The starting design is an 82-residue helical minibinder, and its target is a winged helix-turn-helix domain-containing protein from Eubacteriales.

Target sequence: GRKIDFTNKEYDLLVYLAEHQGRVISREELLDRVWGYEYVGDCRTVDIHVRRVRKKLDEDKNSSIIETVFGVGYKLV

Starting design: SSMSASERYRKLFQLGLELAGGASVAVILLIIVFLAEAREQGLEPTIEDVEKLIELYRKNPGKSRDELIEEMIEELRRRRQQ

The binder's first helix lies along the target's N-terminal loop and the helix that follows. Binder R10 and Q14 hydrogen-bond to the backbone of target F6, while binder F13 rests against target F6, Y11 and L14. On the binder's second helix, V25, I28, L29 and I32 cover a largely hydrophobic target patch that includes L14, A18, L57, I65 and L76.

Every structure and binding verdict here comes from computation, not experiment. Each mutant is built on the running best and compared with it, and mutated positions always belong to the binder.

## Mutant 1

What does I to L at position 32 do?

Result: Predicted affinity rises sharply. This second-helix residue keeps target L14 and A18, leaves Y11 and V15, and reaches L76. Leucine branches farther from the backbone than isoleucine, which probably suits this hydrophobic surface better. The mutant becomes the running best.

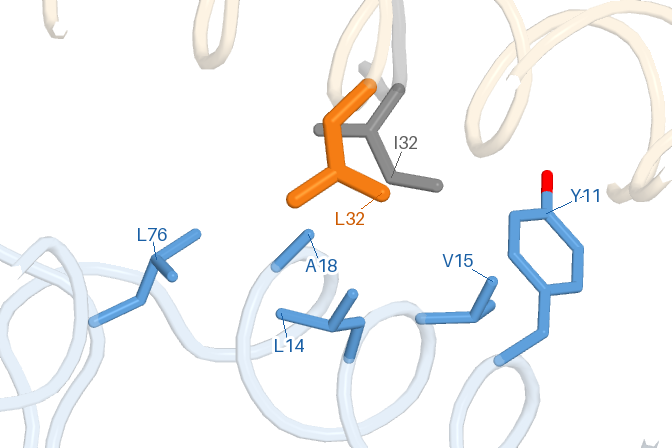
I to L at position 32 beside target Y11, L14, V15, A18 and L76, with the old side chain gray, the new one orange and target residues blue. Dashes in these pictures mark polar contacts in a single prediction; the discussion ignores those that don't recur across predictions.

## Mutant 2

How do Q to E at position 14 and L to R at position 29 fare together?

Result: The pair outperforms in silico, and both mutations are carried forward. Binder R29 trades leucine's contacts with target I65 and L76 for V77, hydrogen-bonding to its backbone. Binder E14 keeps the bond to the target's F6 backbone, but loses the one to D5 and sets a like charge near it. Arginine's reach may explain the gain, though neither mutation is tested alone.

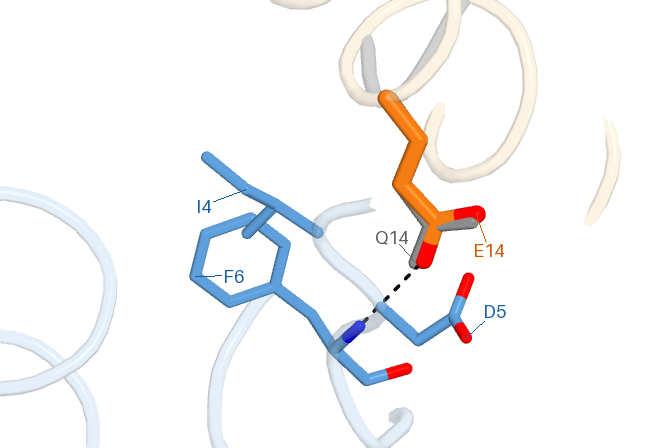
Q to E at position 14, with target I4, D5 and F6.

## Mutant 3

What follows from L to E at position 17 with V to M at position 33?

Result: The mutant underperforms badly in silico, and its placement on the target is uncertain. Binder L17 lay against target F6, and V33 only grazed target A18, Q21 and L76. A charge beside an aromatic ring could be costly, but so could the longer methionine.

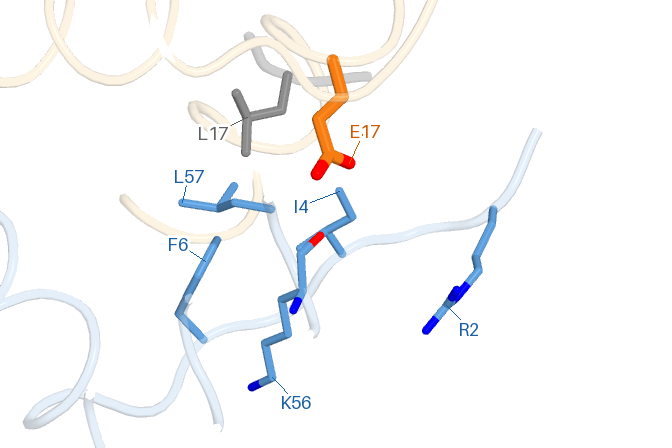
L to E at position 17, laid onto the earlier design's pose, with target R2, I4, F6, K56 and L57.

## Mutant 4

What about R to L at position 29 with L to I at position 32?

Result: Predicted affinity falls steeply. Both positions resume their starting contacts, so the hydrogen bond to target V77 disappears and residue 32 leaves target L76. This agrees with mutant 1, although the loss cannot be divided between the two reversals.

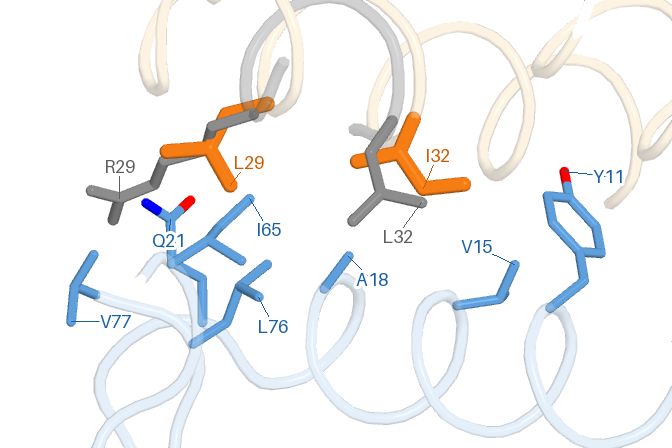
L to I at position 32 and R to L at position 29, with target Y11, V15, A18, Q21, I65, L76 and V77.

## Mutant 5

And L to I at position 32 with L to M at position 56?

Result: This combination underperforms in silico. Isoleucine again swaps target L76 for Y11, while position 56, on the third helix, makes no lasting contact either way. The decline is smaller than in mutant 4, hinting that binder R29 helps.

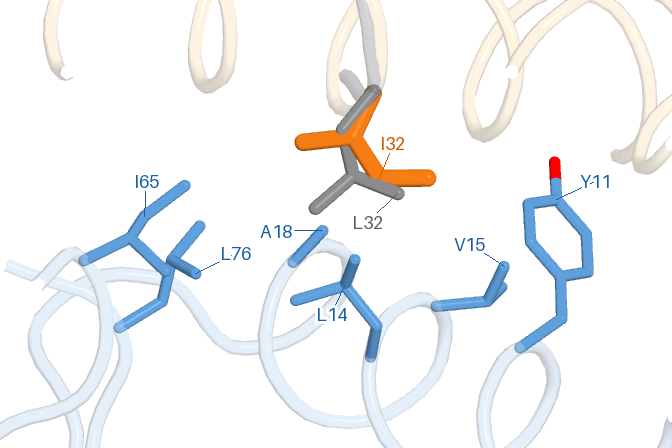
L to I at position 32, with target Y11, L14, V15, A18, I65 and L76.

## Mutant 6

What happens with E to R at position 14 and V to T at position 33?

Result: Predicted affinity drops a long way, and no reliable binding arrangement emerges. Arginine might have relieved the like-charge pairing with target D5, while threonine makes a lightly touching residue more polar. The contacts cannot show which mutation does the damage.

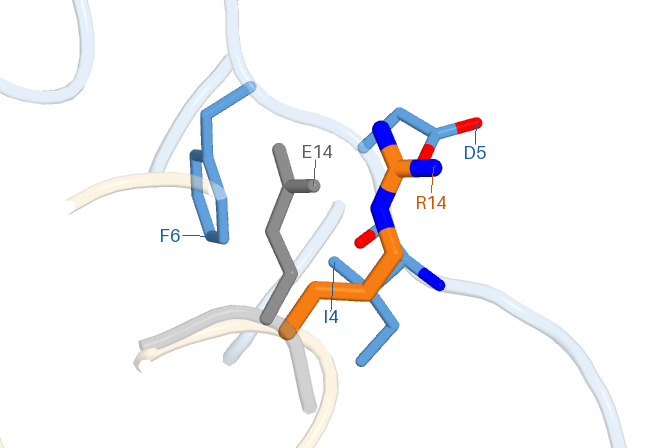
E to R at position 14, laid onto the earlier design's pose, with target I4, D5 and F6.

## Mutant 7

Does L to V at position 35 matter?

Result: Yes, predicted affinity falls. Both side chains merely brush target Y11. Elsewhere, binder Y9 loses target Y11 and binder L17 gains target I4. The contacts give no clear explanation, though valine's lower helix propensity might unsettle the second helix.

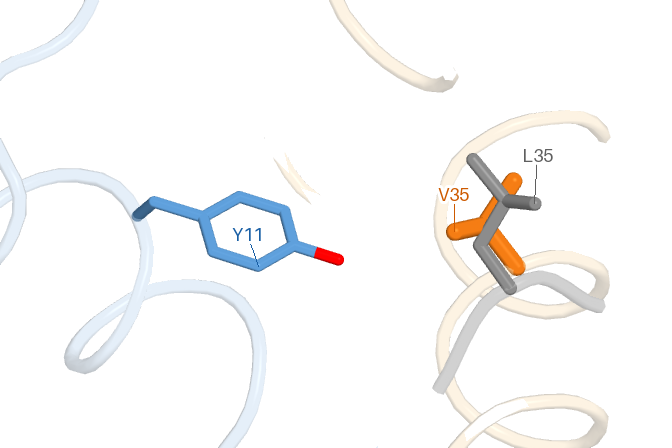
L to V at position 35, with target Y11.

## Mutant 8

How does the design respond to Y to F at position 9 and E to T at position 14?

Result: It underperforms heavily in silico and cannot be placed with confidence. Binder Y9, which leaned on target Y11, loses its hydroxyl. Threonine may be too short to reach the target's F6 backbone as E14 did, but the two effects are inseparable.

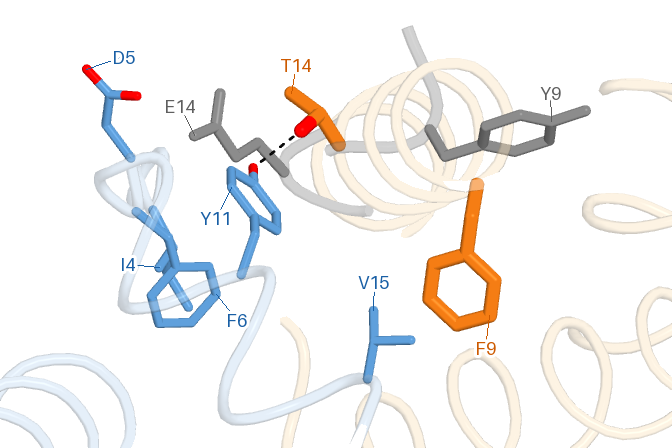
E to T at position 14 and Y to F at position 9, with target I4, D5, F6, Y11 and V15.

## Mutant 9

What comes of Y to V at position 9 with I to F at position 28?

Result: There is a large fall in predicted affinity, with no dependable model of the complex. Binder I28 had nestled against target L57 and I65, where a rigid ring may not fit. Removing the tyrosine beside target Y11 could also contribute.

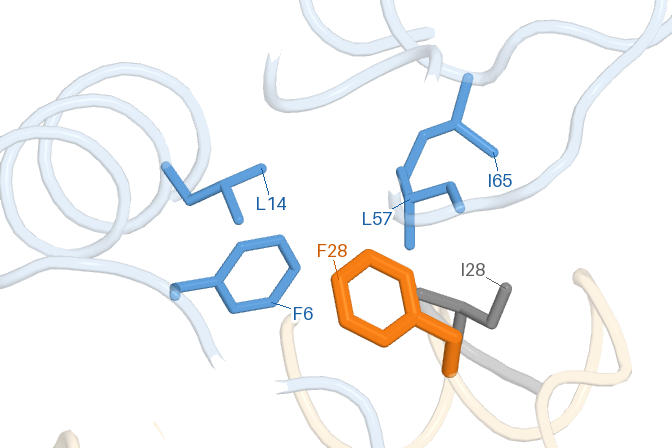
I to F at position 28, with target F6, L14, L57 and I65.

## Mutant 10

What is the effect of R to N at position 10?

Result: The mutant underperforms by a wide margin in silico. Asparagine still hydrogen-bonds to target N8 and the F6 backbone, and still touches Y11, but no longer lies against F6. Fresh contacts from binder E7, E14 and L17 do not compensate. Arginine's length or charge apparently supplies something that hydrogen bonds alone cannot.

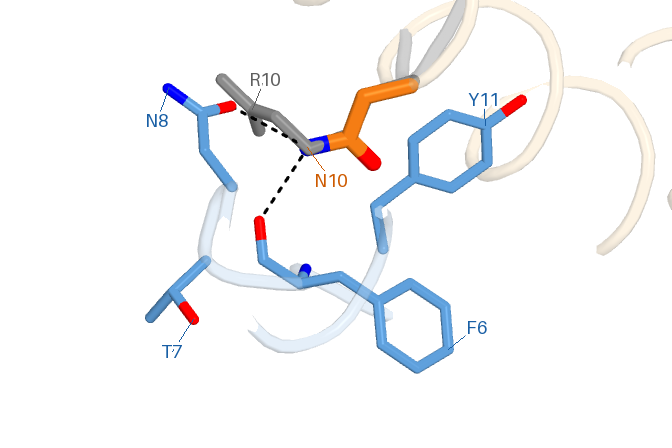
R to N at position 10, with target F6, T7, N8 and Y11.

## Mutant 11

Where does R to Y at position 39 lead?

Result: Predicted affinity goes down. Binder R39, on the second helix, formed a salt bridge with target D12, whereas tyrosine finds no stable partner. Losing that charge pair is the likely cause, though binder Y9 also slips off target Y11.

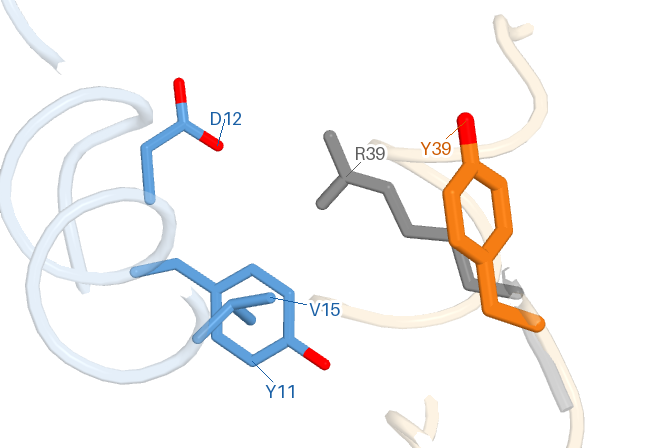
R to Y at position 39, with target Y11, D12 and V15.

## Mutant 12

How do Y to W at position 9 and E to V at position 18 compare with the running best?

Result: They underperform severely in silico. Tryptophan keeps the contact with target Y11. Binder E18 lay against target K3, while valine only skims target G1, R2 and K3. A long acidic side chain plausibly suits this basic stretch better, but tryptophan's bulk may share the blame.

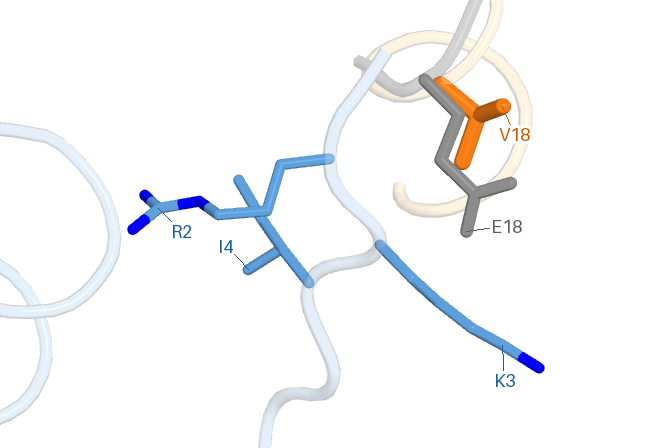
E to V at position 18, with target R2, K3 and I4.

## Mutant 13

What do Y to S at position 9 and V to K at position 25 bring?

Result: Predicted affinity rises, and this mutant becomes the running best. Binder S9 stays against target Y11 and adds a hydrogen bond to it. Binder K25 touches target S64 and I65, as valine did. Binder L17 also picks up target I4, and binder R39 reaches target V15. The new bond may help, but the credit belongs to the pair.

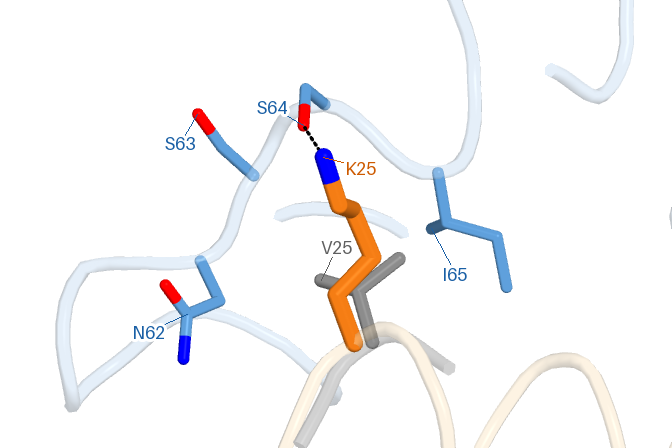
V to K at position 25, with target N62, S63, S64 and I65.

## Mutant 14

Does V to A at position 33 change anything?

Result: It underperforms in silico. Valine's faint contacts with target A18, Q21 and L76 vanish, and binder K25 loses target S64. With methionine and threonine also appearing in poorer mutants, valine's size and hydrophobicity may suit this edge of the patch.

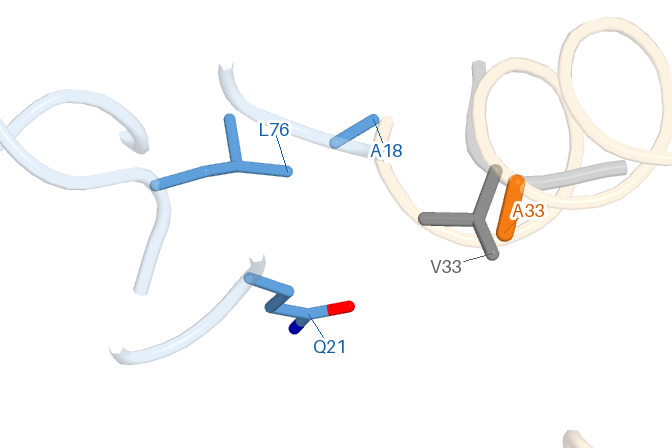
V to A at position 33, with target A18, Q21 and L76.

## Mutant 15

What does I to W at position 28 do?

Result: Predicted affinity plunges. Tryptophan still meets target L57, but binder R10 fits less closely against target N8 and binder F13 loses target L14. The large ring probably pushes the first helix out of place, consistent with the phenylalanine in mutant 9.

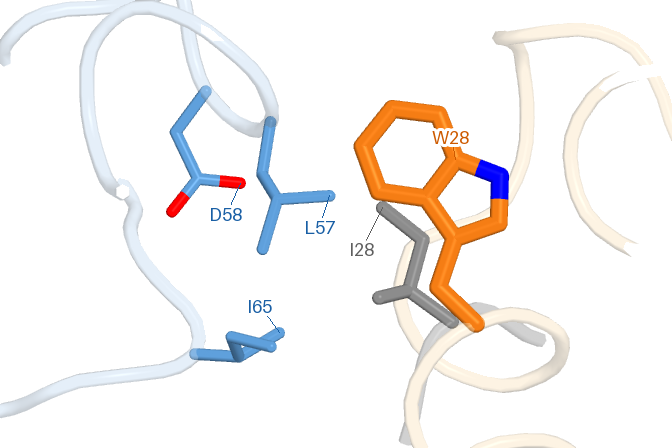
I to W at position 28, with target L57, D58 and I65.

## Mutant 16

How do S to N at position 2 and R to K at position 10 perform?

Result: Predicted affinity is essentially unchanged, so the running best stays. Position 2, in a loop, has no lasting target contact. Lysine loses the hydrogen bond to target N8, but keeps the F6 backbone bond and lies along target F6, T7, N8 and Y11. Given asparagine's result, a long, positive side chain seems to be what counts.

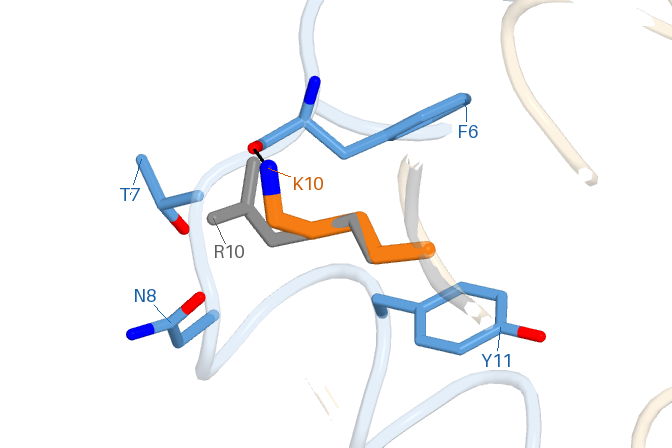
R to K at position 10, with target F6, T7, N8 and Y11.

## Mutant 17

What happens with K to Y at position 25 and L to F at position 32?

Result: The mutant greatly underperforms in silico, and its position on the target is unresolved. Rings replace side chains that fitted against target S64 and I65, and against target L14, A18 and L76. Crowding at either site is plausible.

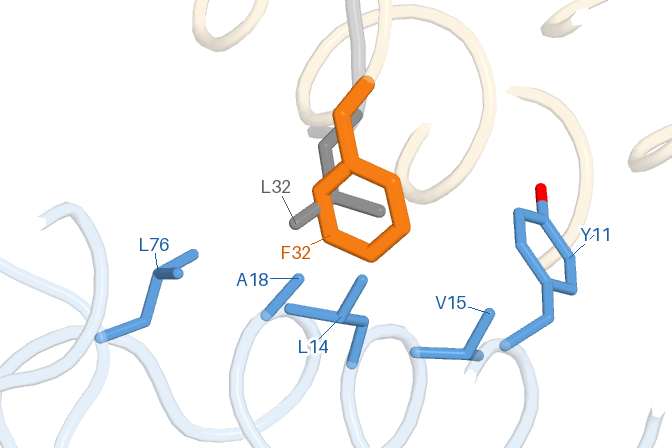
L to F at position 32, with target Y11, L14, V15, A18 and L76.

## What this target wants

The best design overall is mutant 13, which carries S9, E14, K25, R29 and L32. Its interface is modelled with confidence, and it far outperforms the starting design in silico.

Final design: SSMSASERSRKLFELGLELAGGASKAVIRLILVFLAEAREQGLEPTIEDVEKLIELYRKNPGKSRDELIEEMIEELRRRRQQ

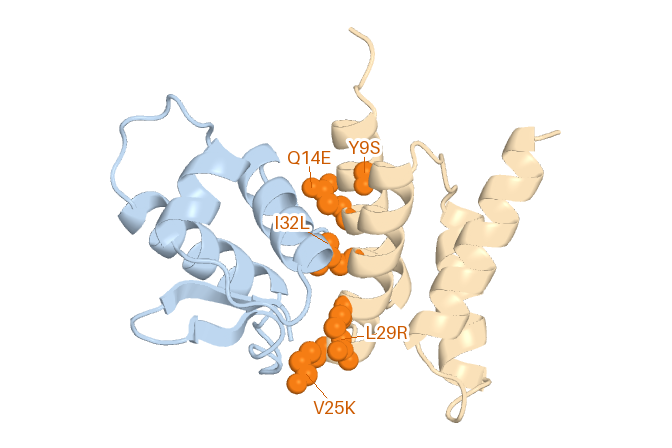
The whole final complex, with the target pale blue, the binder pale orange and the side chains that differ from the start as orange spheres.

On the binder's first helix, the predictions favor a long, positive residue at position 10, bonded to the target's F6 backbone. Binder F13 and L17 provide hydrophobic cover for target F6, E14 bonds to its backbone, E18 meets target K3, and S9 bonds to target Y11. None of these five was changed alone, so their preferences are less certain.

On the second helix, the predictions favor aliphatic side chains: leucine at 32 against target L14, A18 and L76, isoleucine at 28 against target L57, valine at 33 and leucine at 35. Long basic residues border them, with R39 pairing with target D12 and, on evidence from double mutants, R29 reaching target V77 and K25 lying by target S64 and I65.

The predictions argue against shortening positions 10, 33 or 35, removing the charge at 39, or placing a large ring at 28. More tentatively, they disfavor rings at 25 and 32 and a charge at 17.